# Exploring a minibinder for CGI-121

The target is the kinase binding protein CGI-121 from Methanosarcinaceae, or possibly one domain of it. Its site is a largely helical surface where greasy side chains lie between a basic patch and an acidic one.

Target sequence: MHVEFIGGRIFIEDLKPFLRTIADISKTNNCTIQALNADKVAGEKHLQFAVVKACRAFVQERNAAKDIGIEIMRYASGKRQIEEAFSMGVRQGQNNIVFIVRGEACSVSSCMDILKQMLVSADVIKYLPSKRDEIIIQFGITADEITVVGEQMIQELVIERVALVDVLK

Starting design, a 71-residue minibinder: SNEDKKIFAEQYKKLAEVKNSGLPEIEKLEKQREIYLEGAKKVKDEPELAVYHNLRAKFLKIVIEKEKEKQ

Co-folded model of the target and the binder:
Amino acid sequence: MHVEFIGGRIFIEDLKPFLRTIADISKTNNCTIQALNADKVAGEKHLQFAVVKACRAFVQERNAAKDIGIEIMRYASGKRQIEEAFSMGVRQGQNNIVFIVRGEACSVSSCMDILKQMLVSADVIKYLPSKRDEIIIQFGITADEITVVGEQMIQELVIERVALVDVLK
Amino acid sequence: SNEDKKIFAEQYKKLAEVKNSGLPEIEKLEKQREIYLEGAKKVKDEPELAVYHNLRAKFLKIVIEKEKEKQ
Repeated sequence: MHVEFIGGRIFIEDLKPFLRTIADISKTNNCTIQALNADKVAGEKHLQFAVVKACRAFVQERNAAKDIGIEIMRYASGKRQIEEAFSMGVRQGQNNIVFIVRGEACSVSSCMDILKQMLVSADVIKYLPSKRDEIIIQFGITADEITVVGEQMIQELVIERVALVDVLK
Repeated sequence: SNEDKKIFAEQYKKLAEVKNSGLPEIEKLEKQREIYLEGAKKVKDEPELAVYHNLRAKFLKIVIEKEKEKQ
């Protein structure tokens, strides 16, 4: 199984038709595609760690979601409940978006080519200080934590929250 | 997993004992760091939880360094 990330900007006129389009691409090309709000993404390591956690949950048959894309979003969001994980989803209007694409290498390549056509290219995955406020709210990171460990550790604090999703009930 | 939850519960108890001790602050922080490093070795069902434990140890190293600079 291969996993790739692709980020960019997209205007979503209507959310439901958009999600159906993604589902159709996923089905036609035999891959998993999960869309996330990149304004809440703290870098590639954040996404990589969420994917590893979701895959392990499936291998151990303790996944909360039946769909691996939703399970990845659950860990990436730092939320235990699927309903709360949709806080990490895209919205109608202008989005900084990342697609997580998972499947066999050729399927992933095909999906990536299609998804690239939908996006205005931009490096939206990396952590930037402009994302700080949305990230600390999403993951419940406190001002005291940041004062103690420093602003440079916010990405690690996010990874910590992802690690604890199934532990914190 | 239930086994990893038991590890976290034991760890929390040890951390509370250190926090309530009469030890100097730096020594408390160093003992807390050791507890997390030991926890990294104990997790079984989710090896990724070692990432959490190692991050806590890293954060405590930063705190220890800052506390030593105050002296």

Binder helix 3 makes most of the starting contacts. It runs from target Lys53 and Arg56, past target Glu156 and Glu160, to target Val148, Val149 and Met153. Below, residues belong to the binder unless marked as the target's.

All structures and binding effects here are computed, not measured, and may be mistaken.

## p.Tyr12Lys, p.Glu48Asp and p.Val63Gln

What comes of a lysine in helix 1, plus a shorter acid and a new amide in helix 3?

Result: The mutant is far superior to the start by the score and becomes the best design so far.

Glu48 forms a salt bridge with target Arg56. Asp48 gives up touching target Val52 but pairs with both target Lys53 and Arg56, which plausibly suits this basic patch. Gln63 rests against target Val148, which valine only grazes, while position 12 stays off the interface. Nearby, Glu46 loses its salt bridges and Asp45 a hydrogen bond. No single mutation can claim the gain.

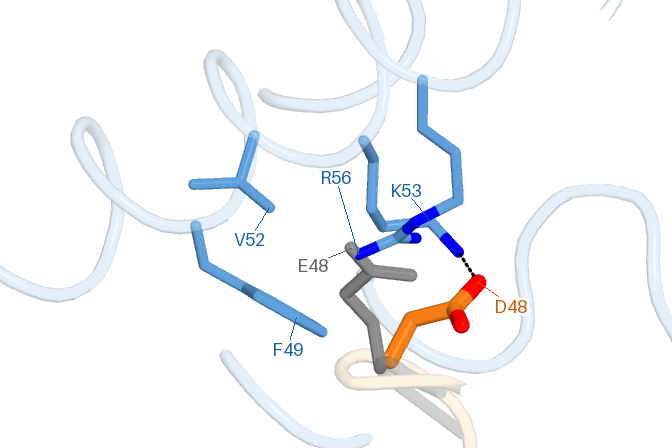
The p.Glu48Asp mutation beside target Phe49, Lys53 and Arg56, with the old side chain gray, the new one orange and target residues blue. These views use one predicted model apiece and draw its polar contacts as dashes; the discussion ignores those that don't recur across predictions.

## p.Phe8His, p.Asp48Asn and p.Lys58Tyr

How does the design respond to changes at three contact positions across helices 1 and 3?

Result: These mutations are expected to hurt badly.

The mutant has no reliable modelled pose. In the best design so far, Phe8 touches target Val167, Lys58 touches target Met153, and Asp48 pairs with the basic patch. Asparagine keeps aspartate's shape without its charge, so lost salt bridges are one possible cause.

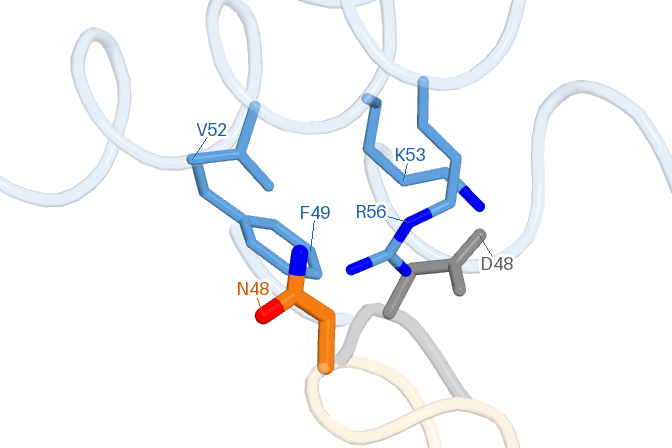
The p.Asp48Asn mutation near target Lys53 and Arg56.

## p.Lys5Arg, p.Glu46Asp and p.Ile62His

What if two charges change size while helix 3 acquires a histidine?

Result: By the score, this mutant is far inferior to the best design so far.

Arg5 hydrogen-bonds to the backbone of target Lys169, and loop residue 46 loses its faint contacts. His62 keeps isoleucine's partners, target Val149 and Met153, adding hydrogen bonds to target Gln152 and the target Val149 backbone. However, Asp48 packs less well and Lys66 loses its bond to target Val148. A polar ring may sit awkwardly on this greasy patch.

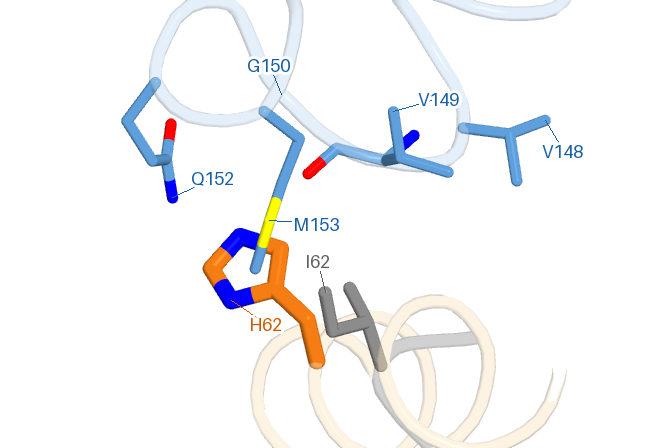
The p.Ile62His mutation among target Val149, Gln152 and Met153.

## p.Glu46Leu, p.Tyr52Phe and p.Leu55Val

What follows from a greasy loop residue and two trimmed side chains in helix 3?

Result: The set is expected to hurt considerably.

Leu46 finds no steady partner. Phe52 retains tyrosine's contacts with target Glu160 and Leu164, but Val55 no longer reaches target Ile159. Arg56 and Phe59 also stop packing against target Glu160, although Arg56 gains a salt bridge with target Glu145. The middle of the interface may fit less snugly.

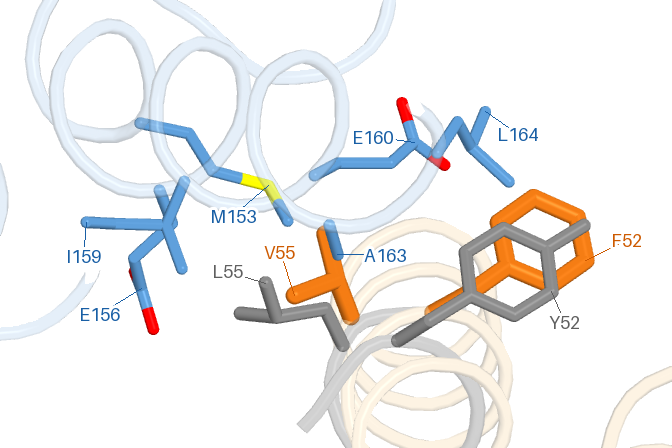
The p.Tyr52Phe and p.Leu55Val mutations near target Ile159, Glu160 and Leu164.

## p.Asp48Phe, p.Leu49Tyr and p.Lys66Leu

How do two aromatic rings early in helix 3 and a leucine near its end fare?

Result: The mutant is greatly inferior by the score.

No convincing complex emerges. Phenylalanine cannot make Asp48's salt bridges, and leucine's side chain cannot replace Lys66's hydrogen bonds to the backbone of target Thr147 and Val148. Either loss could matter, as could added bulk at 49, where leucine has no steady contact.

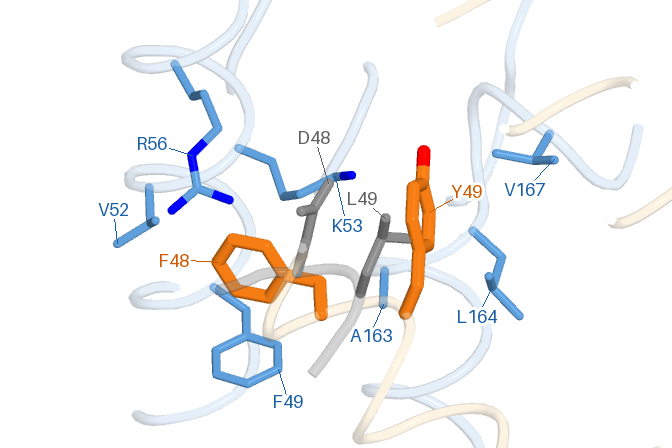
The p.Asp48Phe and p.Leu49Tyr mutations near target Lys53, Arg56 and Val167.

## p.Ala50Val and p.Glu65Asp

What happens when two helix 3 positions outside the interface change?

Result: The pair is expected to help, giving a new best design so far.

Neither position holds a contact before or after. Elsewhere, Phe8 gains target Leu168 and Leu49 gains target Val167, while Asp48 and Lys66 each lose some packing. A small shift in the helices is conceivable, but the contacts leave the gain unexplained.

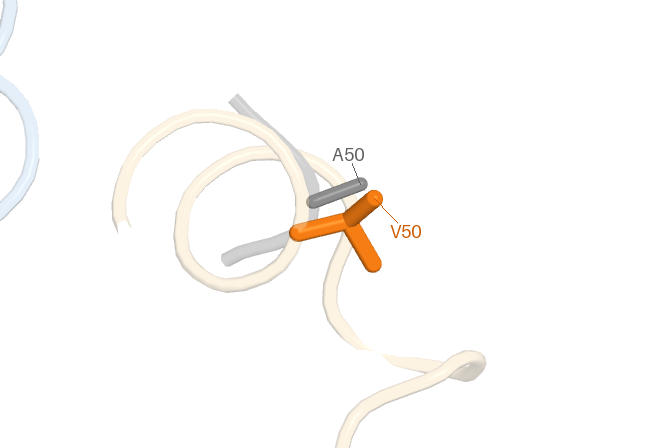
The p.Ala50Val mutation, with no target residue close enough to draw.

## p.Arg56Leu and p.Ile62Val

What is the effect of two smaller, nonpolar side chains on helix 3's contact face?

Result: The score puts this mutant far below the best design so far.

Its placement on the target is uncertain. Arg56 normally forms a salt bridge with target Glu160, which leucine cannot do, and valine offers target Val149 and Met153 one carbon less than isoleucine. Leaving the acid unpaired seems the larger chemical change.

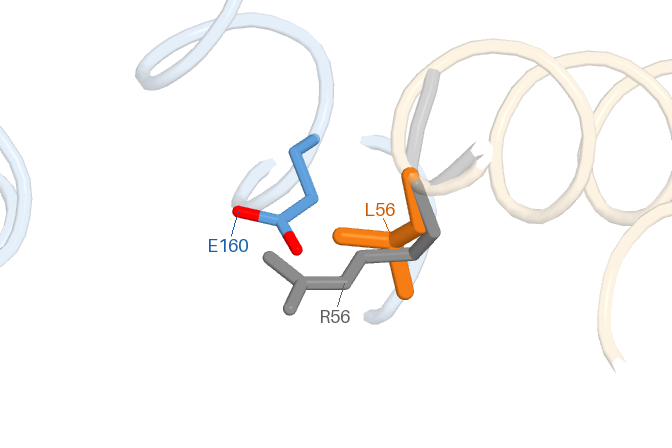
The p.Arg56Leu mutation beside target Glu160, with the mutant laid onto the earlier design's pose.

## p.Arg56Lys, p.Phe59Trp and p.Lys66Val

Where do a different base, a larger ring and a short branched residue leave helix 3?

Result: Together they are expected to hurt a great deal.

There is no trustworthy pose to inspect. Phe59 nestles among target Val149, Met153, Glu156, Leu157 and Glu160, where tryptophan may be too large. Lys56 keeps the charge but lacks arginine's broad hydrogen-bonding tip, and valine cannot reproduce Lys66's bonds to the target backbone.

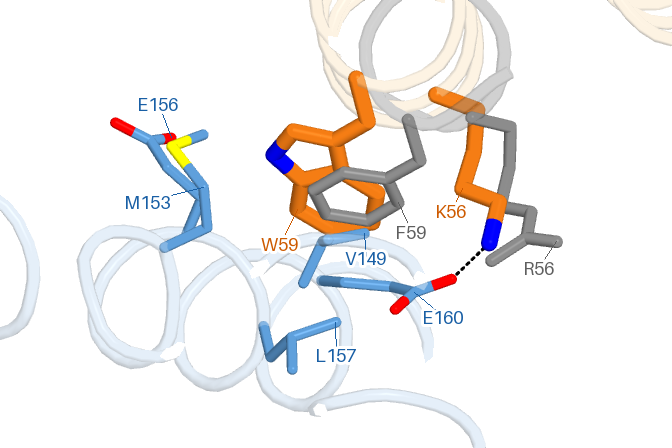
The p.Phe59Trp and p.Arg56Lys mutations near target Met153, Leu157 and Glu160.

## p.Leu55Ile, p.Lys58Ser and p.Phe59Met

What does reshaping the center of helix 3 do?

Result: This combination is far inferior by the score.

Ile55 keeps leucine's partners, target Glu156, Ile159 and Glu160. Ser58 loses lysine's contact with target Met153, and Met59 keeps phenylalanine's partners except target Glu160. A flexible chain beside a small serine may cover this surface less fully.

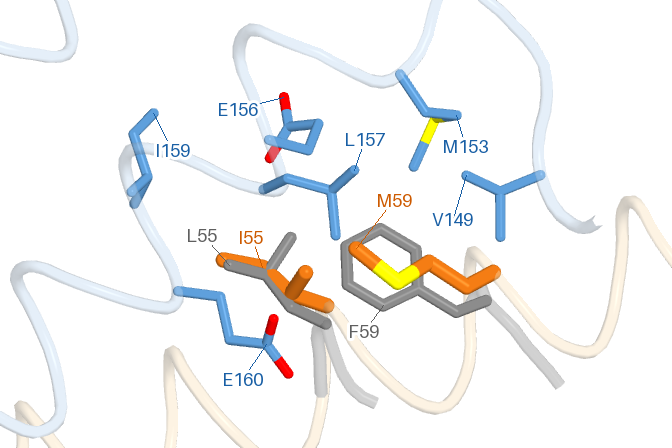
The p.Phe59Met and p.Leu55Ile mutations against target Met153, Glu156, Ile159 and Glu160.

## p.Leu49Tyr, p.Leu55Ile and p.Gln63Leu

How does helix 3 take a ring, a shifted branch and a greasy replacement for its amide?

Result: A large setback is expected from these mutations.

The mutant settles into no dependable pose. The original residues touch target Val167 (Leu49), Ile159 and its acidic neighbors (Leu55), and Val148 (Gln63). Tyr49 and Ile55 each appear in an earlier poor mutant, making both suspects without isolating either.

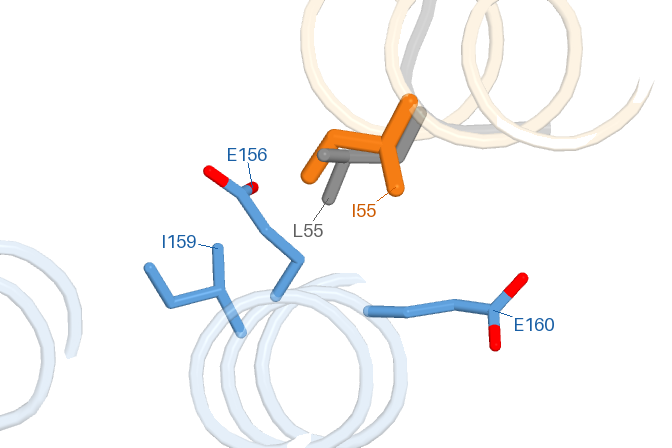
The p.Leu55Ile mutation beside target Glu156, Ile159 and Glu160.

## p.Leu55Asn, p.Arg56Lys and p.Lys66Pro

What about an amide and a lysine midway along helix 3, with proline near its end?

Result: By the score, the mutant is markedly inferior.

Its binding mode is unresolved. Asparagine replaces a greasy contact with target Ile159, and lysine alters the partner of target Glu160. Proline removes the amine that bonds to target Thr147 and Val148, and it tends to break helices. Any of these could contribute.

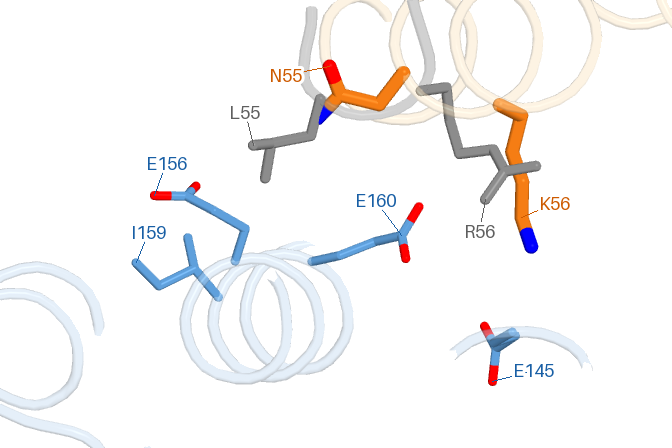
The p.Leu55Asn and p.Arg56Lys mutations near target Glu156, Ile159 and Glu160.

## p.Leu49Phe and p.Ile62Thr

What happens when one greasy helix 3 contact grows and another turns polar?

Result: The pair is expected to hurt severely.

No pose can be assigned with confidence. A ring may crowd the spot where Leu49 meets target Val167, consistent with both tyrosine mutants. Threonine brings a hydroxyl to Ile62's nonpolar partners, target Val149 and Met153, and may suit them poorly.

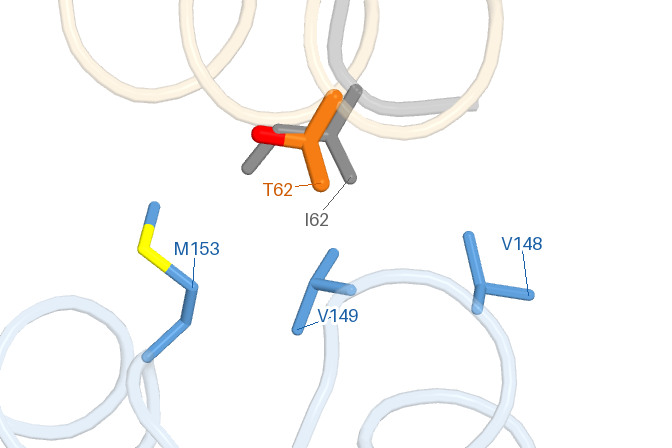
The p.Ile62Thr mutation near target Val148, Val149 and Met153.

## p.Ile26Leu, p.Tyr52Val and p.Lys66Arg

How does a helix 2 swap combine with a smaller residue and a different base in helix 3?

Result: This mutant is superior by the score and takes over as the best design so far.

Position 26 stays clear of the target. Val52 trades tyrosine's contact with target Glu160 for target Ala163 and keeps target Leu164, a sensible nonpolar match. Arg66 bonds to the backbone of target Val148, though not target Thr147. Phe59 leaves target Glu160, while Lys58 gains a salt bridge with target Glu156. The credit cannot be divided.

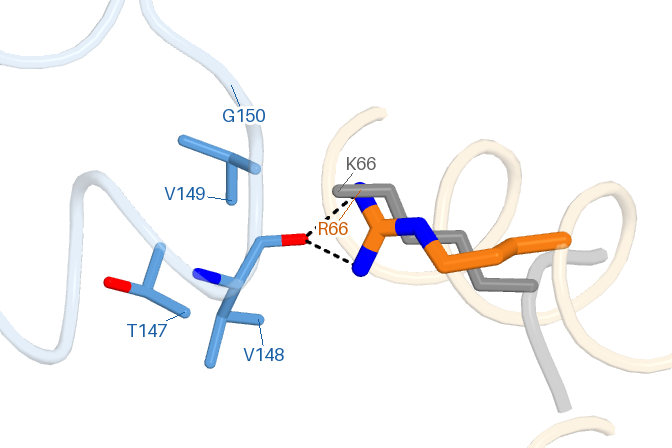
The p.Lys66Arg mutation beside target Thr147 and Val148.

## p.Lys5Glu, p.Ala9His and p.Leu60Thr

What do a charge reversal and histidine in helix 1 do alongside a threonine in helix 3?

Result: They are expected to make little difference, and the best design so far stays.

Glu5 drops lysine's contact with target Leu168, suggesting that contact is dispensable. Positions 9 and 60 remain off the interface, and Asp48 picks up target Ala163.

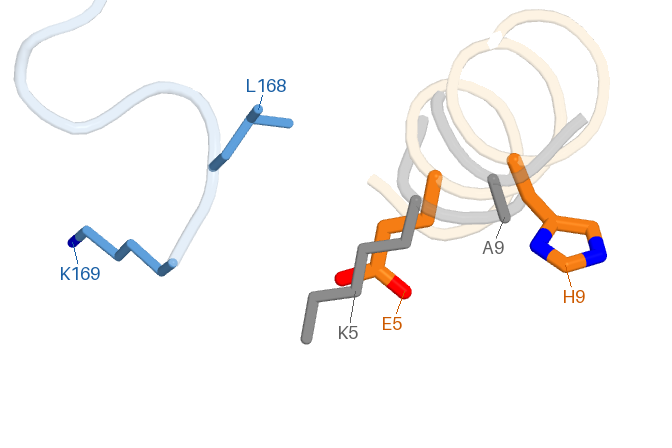
The p.Lys5Glu and p.Ala9His mutations near target Leu168 and Lys169.

## p.Ser1Gly and p.Ile7Val

What comes of trimming the first residue and one in helix 1?

Result: The score is about level, so neither mutation is kept.

Neither position contacts the target steadily in either form. Asp48 gains target Ala163 and Arg66 bonds to the backbone of target Thr147, with no evident benefit.

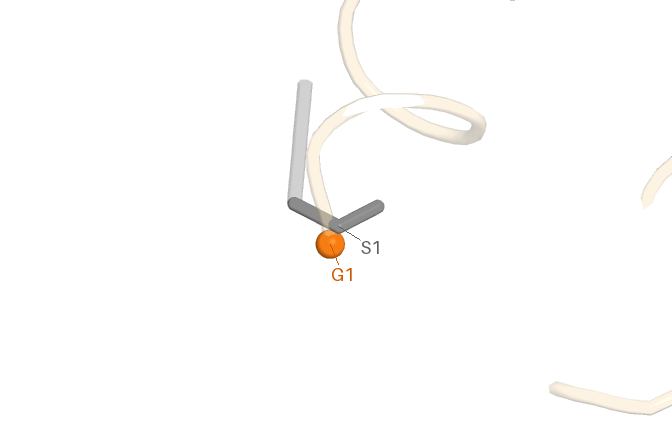
The p.Ser1Gly mutation, with no target residue near enough to show.

## p.Asn2Pro, p.Lys13Ala and p.Ile62Val

How do two helix 1 changes fare with a shorter side chain at 62?

Result: The expected effect is roughly neutral, leaving the best design so far in place.

Positions 2 and 13 make no steady contacts. Val62 loses target Val149 but holds target Met153. Since valine appears tolerable here, p.Arg56Leu is the likelier cause of the earlier setback, although the background differs.

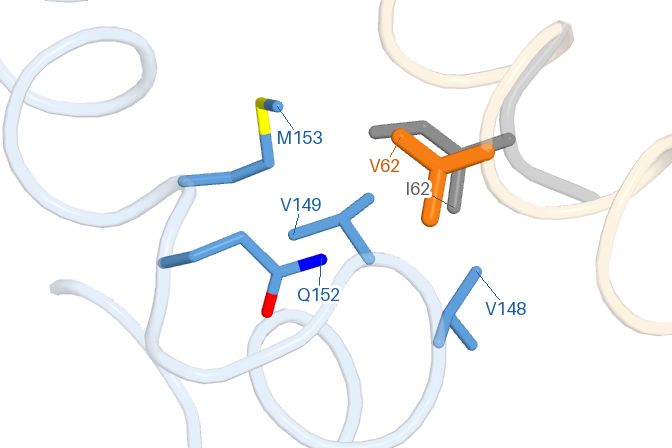
The p.Ile62Val mutation beside target Val149 and Met153.

## The overall best design

The best design carries p.Tyr12Lys, p.Ile26Leu, p.Glu48Asp, p.Ala50Val, p.Tyr52Val, p.Val63Gln, p.Glu65Asp and p.Lys66Arg. It is far superior to the start by the score, with a confidently predicted interface.

Final sequence: SNEDKKIFAEQKKKLAEVKNSGLPELEKLEKQREIYLEGAKKVKDEPDLVVVHNLRAKFLKIQIDREKEKQ

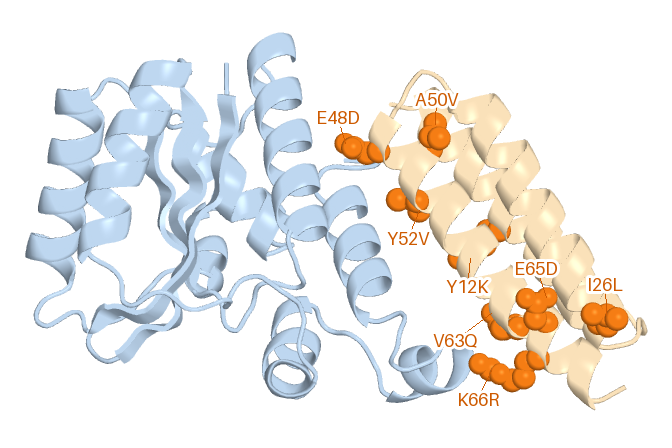
The final complex, with the target pale blue, the binder pale orange and side chains that differ from the start as orange spheres.

## What CGI-121 wants from a binder

The predictions favor an interface carried by helix 3, with polar anchors matched to the target. These are aspartate at 48 for target Lys53 and Arg56, arginine at 56 for target Glu160, and lysine at 58 for target Met153 and Glu156. Lysine or arginine at 66 bonds to the backbone of target Val148, whose surface Gln63 also touches.

Among these anchors, they favor well-sized greasy residues: leucine at 49 for target Val167, valine at 52 for target Ala163 and Leu164, leucine at 55 for target Ile159, and phenylalanine at 59 for target Val149, Met153 and Leu157. Isoleucine or valine at 62 covers target Met153, and Phe8 reaches target Leu168 from helix 1.

The predictions disfavor mutants that remove the charge at 48 or 66, replace Leu55, Arg56 or Phe59, put a ring at 49, or make 62 polar. Because the mutations come in groups, each of these warnings is an inference.